# Designing a nanobody against a JetD domain protein

The target is the Wadjet protein JetD C-terminal domain-containing protein from Clostridium perfringens.

Target sequence: MYLGDIDYEGIVIYESFYKYFSNKYNVKPFVNGYIKMIDKVEVLDFELPLTKDGQNRNIQDIFFANFNLAYKSRIHNILEDNLYIPQEILNIKDL

Starting nanobody, numbered sequentially along the chain: QVQLVESGGGLVQAGGSLRLSCAASGFTISPYISHWYRQAPGKEREWVAAIASGSGYTHYADSVKGRFTISRDNAKNTVYLQMNSLKPEDTAVYYCNVRRRLRYGRYEDYWGQGTQVTVSA

This is the structural model for those sequences.
């Protein structure tokens, strides 16, 4: 299972990995980890950092297909505001 | 017509328990983060507890941690606050709030009208 920052580059990397390996392996993100990251940001009202310069932004729908409409919309809104969620927001006891 | 209605308040002795309910009508609470706030006479409104829209992640003010539990039942479109080991300083009007993040740092939210909780010594 894959878990990383919720930013353009992290999503693009996952989608490239999926495209290359999905014909032989069951490639999935750690959906519950991503949901916890998103929910923790809302509950604690963290100020999110700006998207880092120079990221590949060529997102397709492979990553987002793993989420329901509400979470898709929340992630898209954050990315389109040029913000991201660092994986560091989680700690071991959140999992 | 969008509405949040709190209930379950009342008079209780110190050490007692109450369960507050916040029922939503005219919209679905499932995409919103839910909060409880309280306001004692002559004081500013203070945040009490929150529960996330999806995972059930919760967070509490230090003054209520271990005594209060927030929960949500999406099928009943209702948020709850279980209040145990009540103290006179918990006396306040309790407000339900639901909110969600919009674009560009903005939020959409709704408030209930409040329910009185009075804890006697």
């Amino acid at each position: 299972m894959y878990l990383g920052d919720i930013d353009y580059e992290g999503i693009v990397i996952y989608e490239s990995f999926y495209k290359y390996f999905s014909n032989k392996y069951n490639v999935k993100p750690f959906v519950n980890g991503y949901i916890k990251m998103i929910d923790k940001v809302e509950v604690l009202d963290f100020e999110l950092p700006l998207t880092k310069d120079g990221q590949n932004r060529n997102i397709q729908d492979i990553f987002f297909a793993n989420f329901n409409l509400a979470y898709k919309s929340r992630i898209h809104n954050i990315l389109e505001d040029n913000l991201y969620i660092p994986q560091e927001i989680l700690n071991i006891k959140d999992l | 017509q969008v509405q949040l209605v709190e209930s379950g308040g009342g008079l209780v002795q110190a050490g007692g328990s109450l369960r507050l309910s916040c029922a939503a009508s005219g919209f679905t609470i499932s995409p919103y983060i839910s909060h409880w706030y309280r306001q004692a006479p002559g004081k500013e409104r203070e945040w009490v507890a929150a529960i996330a829209s999806g995972s059930g992640y919760t967070h509490y003010a230090d003054s209520v941690k271990g005594r209060f539990t927030i929960s949500r039942d999406n099928a009943k479109n209702t948020v709850y606050l279980q209040m145990n080991s009540l103290k006179p300083e918990d006396t306040a009007v309790y407000y339900c709030n639901v909110r969600r993040r919009l674009r560009y740092g903005r939020y959409e939210d709704y408030w209930g009208q409040g329910t009185q909780v009075t804890v006697s010594a």

All structures here are computed rather than measured, so every effect on binding is a prediction.

## The CDR2 contact patch and the other loops

Q: What verdict would you give A50T+S55M+Y104N for binding the target?

A: Unfavourable; predicted binding falls sharply. In the starting design, our baseline, binder S55 hydrogen-bonds to target D39, and binder Y104 rests against target D81. The variant cannot be placed reliably on the target, and no single edit can be blamed.

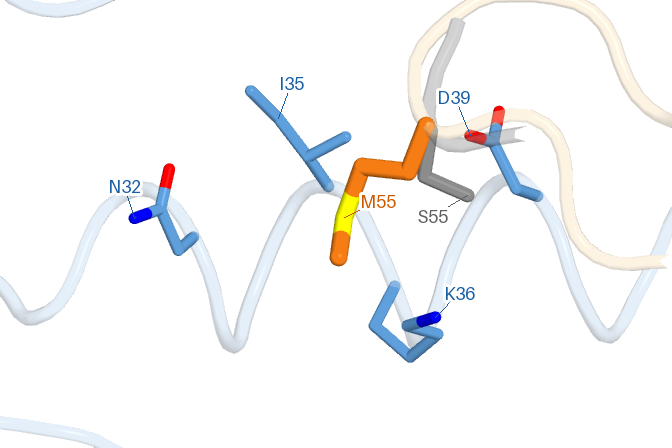
S55M overlaid on the baseline pose near target N32, I35, K36 and D39, with the old side chain gray, the new one orange and target residues blue. Throughout, dashed lines are the polar contacts of just the one model drawn; the discussion ignores those that don't recur across predictions.

Q: Is the H59Y+R99N+Y107N variant worth pursuing for binding?

A: No, it is predicted to bind far worse. In the baseline, binder H59 covers the hydrophobic target residues V43 and L44, while binder Y107 hydrogen-bonds to target D45 and binder R99 grazes it. Both patches change at once, and no dependable pose shows which matters.

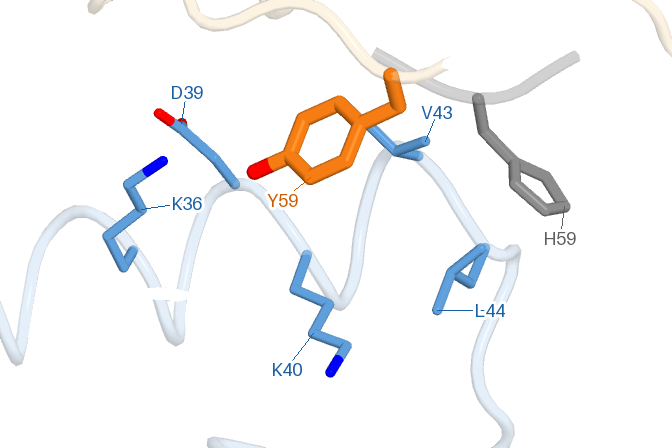
H59Y near target K40, V43 and L44.

Q: Is the G56T variant predicted to be the better binder here?

A: No, it is predicted to be comparable, so the baseline stays. Where glycine had no stable contact, threonine in CDR2 meets target I35 and K36 and hydrogen-bonds to K36 and D39. However, binder G54 and S55 lose their bonds to target Y71 and D39, respectively, which may cancel the gain.

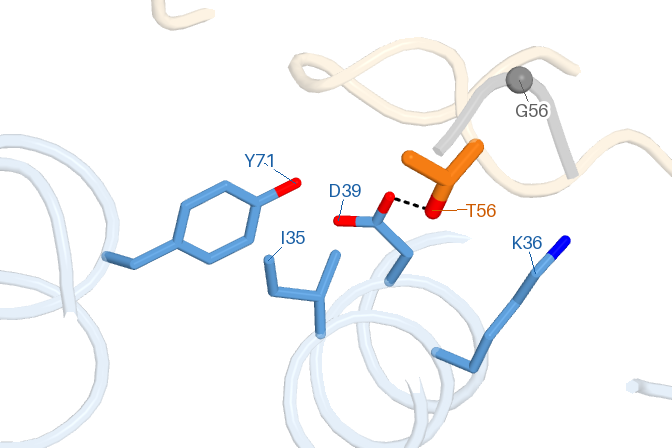
G56T beside target I35, K36, D39 and Y71.

Q: Is A50I+A52I+S53R a gain-of-affinity combination?

A: No, it greatly reduces predicted affinity and leaves the pose uncertain. In the baseline, binder A50 skims target V43, binder A52 sits against target D39, and binder S53 hydrogen-bonds to target R74. Enlarging all three may crowd this close-fitting stretch of CDR2.

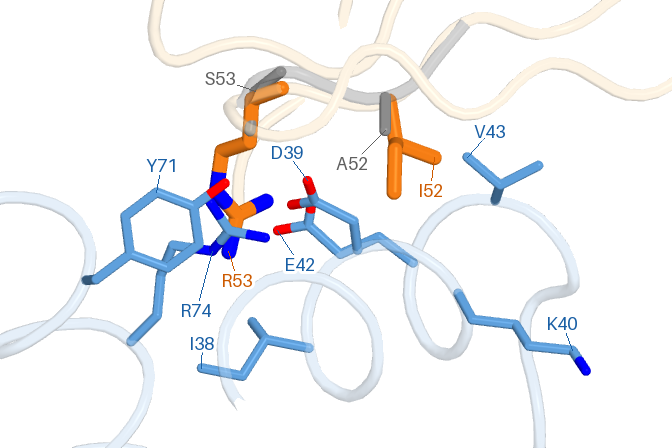
S53R and A52I overlaid on the baseline pose near target D39, E42, V43 and R74.

Q: Would you expect A50G+S55I+Y57E to help this binder engage the target?

A: No, it is expected to hinder engagement severely. Binder Y57 lies across target K36, K40 and V43. Glutamate might suit the lysines but gives up the ring's broad surface, and isoleucine cannot make binder S55's side-chain bond to target D39. Without a trustworthy pose, these remain possible causes only.

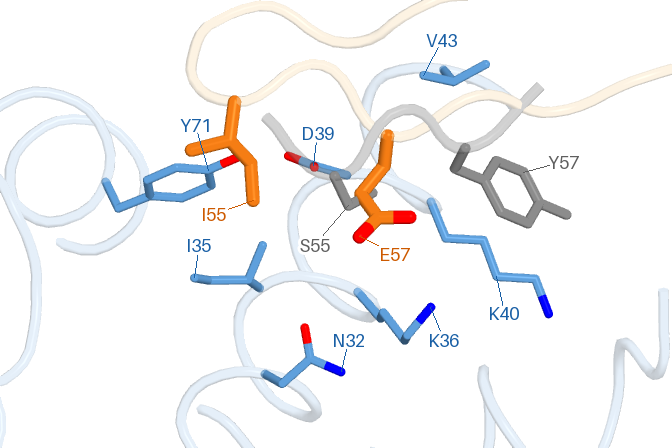
Y57E and S55I near target K36, D39, K40 and V43.

Q: Does I33V+A52G+G56T strengthen how the binder holds onto the target?

A: Yes, it strengthens predicted binding and becomes the baseline. In CDR1, valine keeps isoleucine's contacts with target E42 and V43. Glycine at binder position 52 touches target D39 more lightly than alanine did, while binder S53, G54 and T56 gain hydrogen bonds to that aspartate and binder S55 loses its side-chain bond. Since G56T alone was neutral, the smaller residues may help the loop settle, though neither is tested separately.

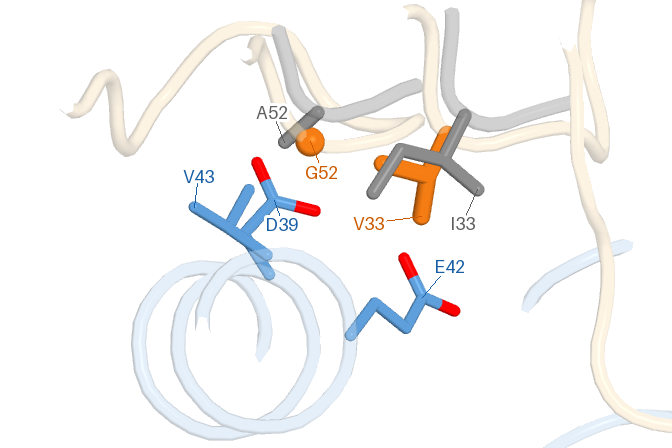
I33V and A52G beside target D39, E42 and V43.

## Polar contacts in CDR2 and CDR3

Q: What verdict would you give S53N+T56Y+R103F for binding the target?

A: Unfavourable; computed binding drops steeply, with no convincing pose. Phenylalanine cannot reproduce binder R103's salt bridges to target E80 and D81. The other edits replace side chains that hydrogen-bond to target E42 and R74 (binder S53) and target D39 (binder T56), so the cause may be shared.

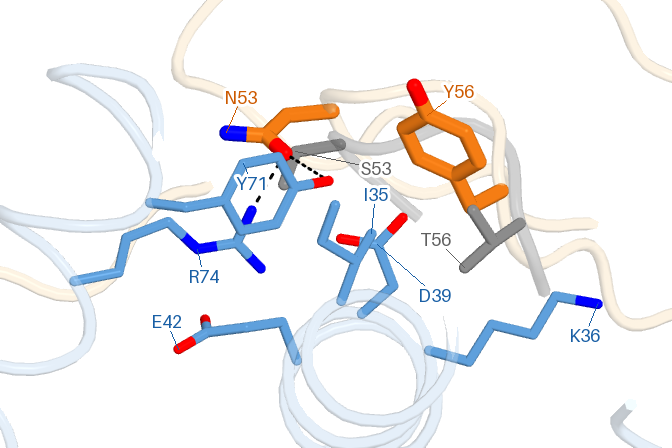
S53N and T56Y near target K36, D39, E42 and R74.

Q: Is the I51N+R103G+Y107L variant worth pursuing for binding?

A: No, it is predicted to bind much worse, and its placement is unresolved. Binder I51 only brushed target V43, but glycine removes the charge facing target E80 and D81, and leucine lacks the hydroxyl that reached target D45. Both variants lacking binder R103 fare badly, which suggests a role without isolating it.

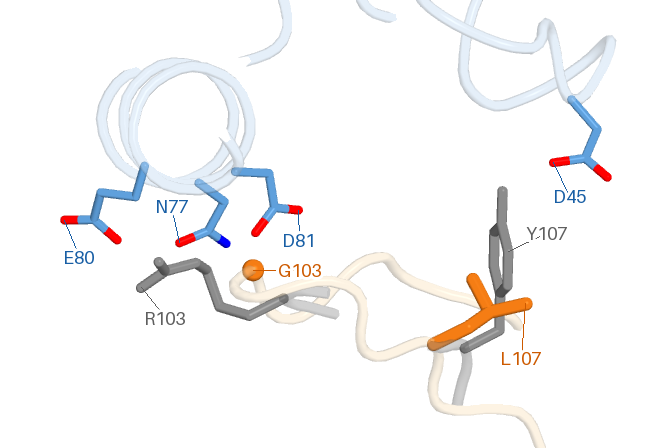
R103G and Y107L near target D45, N77, E80 and D81.

Q: Is the S53A variant predicted to be the better binder here?

A: Yes, it is predicted to be better and is carried forward. Serine's hydrogen bonds to target D39, E42 and R74 give way to light contact, while the backbone of binder P31 gains a bond to target R74. The contacts do not readily explain the gain; perhaps serine's bonds failed to repay the cost of shedding water.

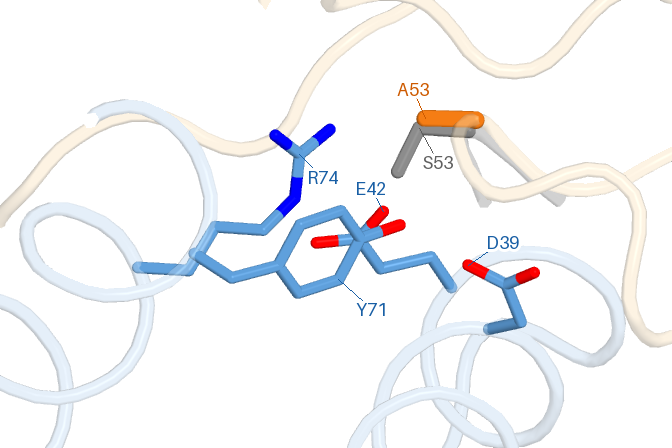
S53A among target D39, E42, Y71 and R74.

Q: Is A53S+T56G a gain-of-affinity combination?

A: No, it reduces predicted affinity. The restored serine bonds to target Y71 and R74 but reverses a favourable edit. Glycine gives up threonine's packing against target K36 and its bonds to target D39, and binder S55's new contacts with both apparently do not compensate.

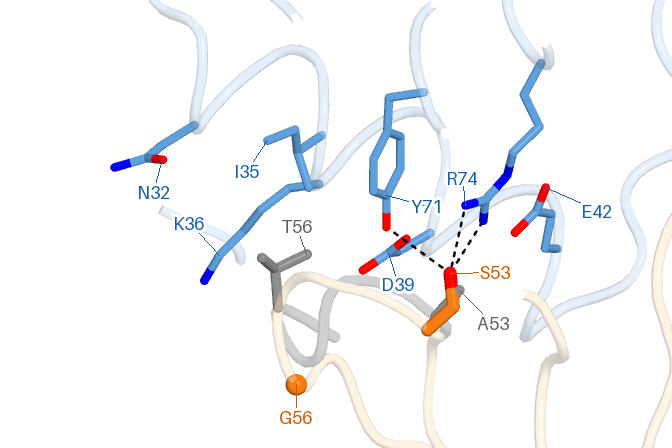
A53S and T56G near target K36, D39, Y71 and R74.

Q: Would you expect T56H+Y104R to help this binder engage the target?

A: No, modelled engagement is about the same, so the baseline stays. Histidine loses threonine's side-chain bond to target D39 but extends packing from target K36 to N32 and I35. Arginine loses tyrosine's packing against target D81. Both positions keep their backbone bonds, which may explain the tolerance.

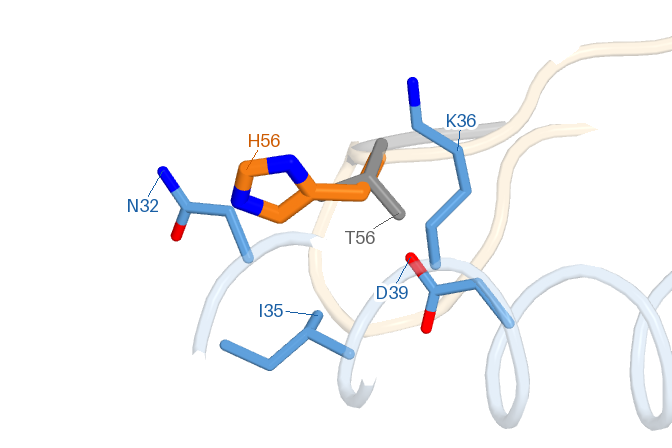
T56H beside target N32, I35, K36 and D39.

## The CDR2 turn

Q: Does G54K strengthen how the binder holds onto the target?

A: No, predicted binding gets far weaker. Lysine keeps glycine's backbone bonds to target D39 and Y71 and adds packing against target I35 and Y71. Yet binder S55 loses its bond to target D39, and binder Y104 its packing against target D81. The turn may need a backbone shape that glycine adopts more easily.

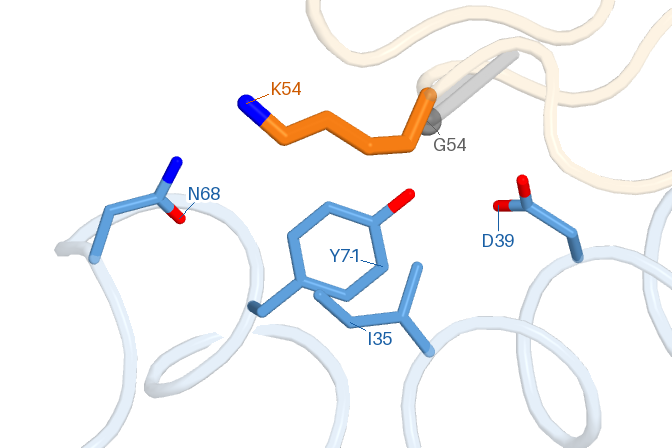
G54K near target I35, D39, N68 and Y71.

Q: What verdict would you give S55D for binding the target?

A: Neutral; predicted binding is flat, and the edit is not kept. Aspartate near target D39 might seem repulsive, but both old and new residues bond to it through the backbone, probably leaving the side chain little part to play.

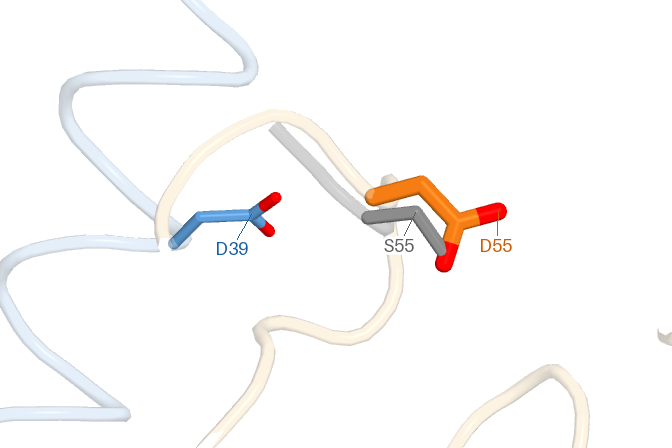
S55D beside target D39.

## CDR1 and CDR3 alongside CDR2

Q: Is the V33K+Y104K variant worth pursuing for binding?

A: No, it is predicted to bind worse. Binder K33 gains a salt bridge to target D45 and a bond to the backbone of target E42, but loses valine's contact with target V43. Binder Y107 also loses its bond to target D45, and binder K104 keeps only the backbone bond to target D81. As arginine was tolerated at binder position 104, V33K is the likelier cause.

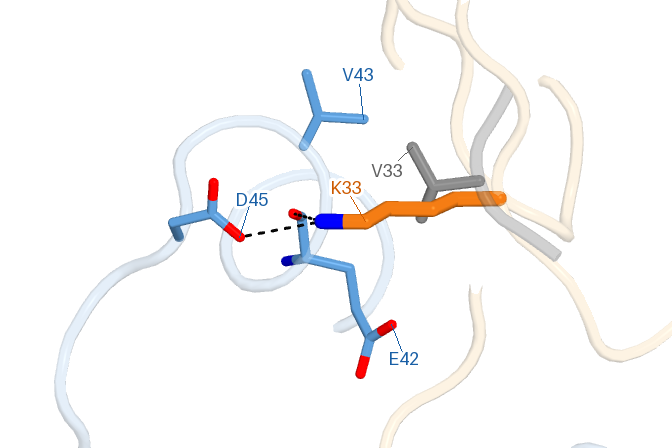
V33K near target E42, V43 and D45.

Q: Is the Y104H variant predicted to be the better binder here?

A: No, it is predicted to be comparable, and tyrosine stays. Histidine keeps the backbone bond to target D81 and exchanges packing for a side-chain hydrogen bond, apparently an even trade.

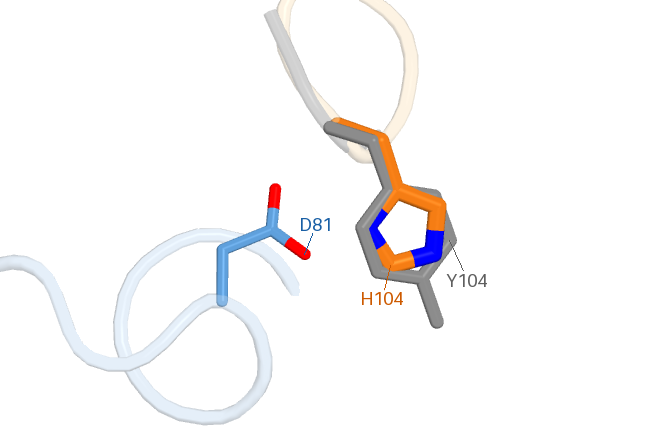
Y104H beside target D81.

Q: Is P31D+R101F a gain-of-affinity combination?

A: Yes, predicted affinity improves, and both edits join the baseline. In CDR3, phenylalanine replaces arginine's bond to the backbone of target F46 with packing against target E42 and D45, although binder Y107 loses its bond to the latter. In CDR1, aspartate keeps proline's backbone bond to target R74. Ring packing or attraction to the target's arginine could help, but the edits are not separated.

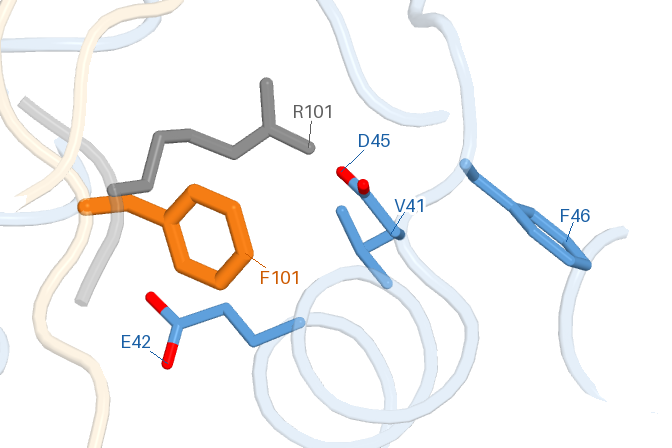
R101F near target V41, E42, D45 and F46.

Q: Would you expect T56G+Y104G to help this binder engage the target?

A: No, it is expected to hinder engagement. Binder position 56 loses its packing against target I35 and K36 and its bonds to target D39, while binder position 104 retains only its backbone bond to target D81. Binder S55 again picks up contacts, seemingly too little to offset the missing side chains.

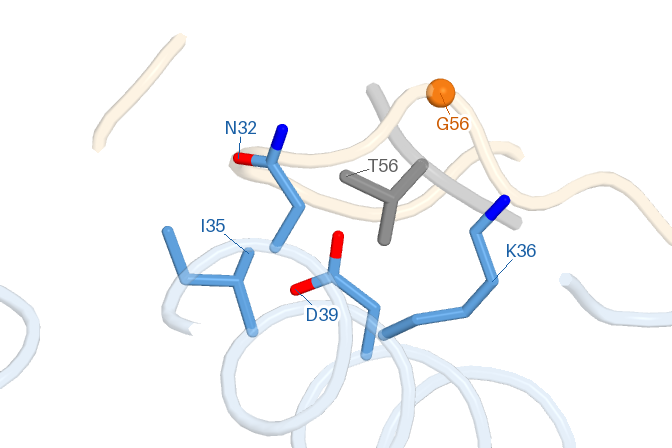
T56G beside target N32, I35, K36 and D39.

## The whole interface

The best design carries P31D+I33V+A52G+S53A+G56T+R101F. It is predicted to bind far better than the start, and its interface is modelled with confidence.

Final sequence: QVQLVESGGGLVQAGGSLRLSCAASGFTISDYVSHWYRQAPGKEREWVAAIGAGSTYTHYADSVKGRFTISRDNAKNTVYLQMNSLKPEDTAVYYCNVRRFLRYGRYEDYWGQGTQVTVSA

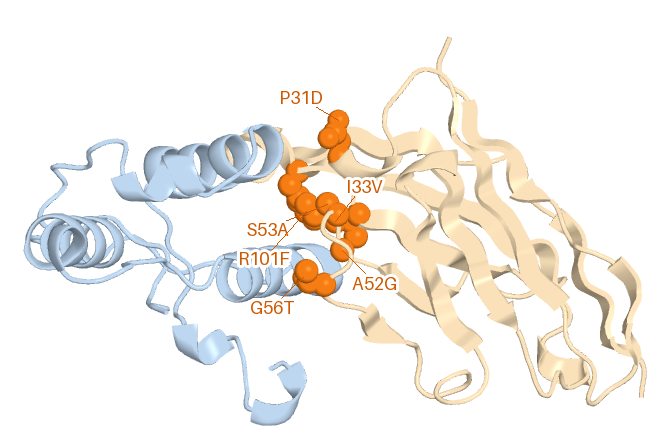
The final complex, with the target pale blue, the binder pale orange and side chains that differ from the start as orange spheres.

The predictions favour a compact CDR2 whose backbone bonds to target D39. In the binder, that means alanine over serine at 53 and glycine over lysine at 54, both shown by single edits, and probably a small residue at 52. Binder position 55 accepts serine or aspartate, and 56 appears to want a side chain, such as threonine or histidine, that reaches target I35 and K36.

Around this core, the favoured design covers target V43 and L44 with nonpolar or ring-bearing side chains: binder V33, A50, Y57 and H59. Binder F101 lies against target E42 and D45, the backbone of binder D31 bonds to target R74, and the positive binder R103 pairs with target E80 and D81. Binder position 104 holds target D81 through its backbone and allows some variety.

The predictions argue against lysine at binder position 54. Less certainly, because the edits came in combinations, they also disfavour bulk at 50, 52 and 53, lysine at 33, glycine at 56, and removing binder Y57 or R103. Added contacts alone are a poor guide, since they can come at the cost of others.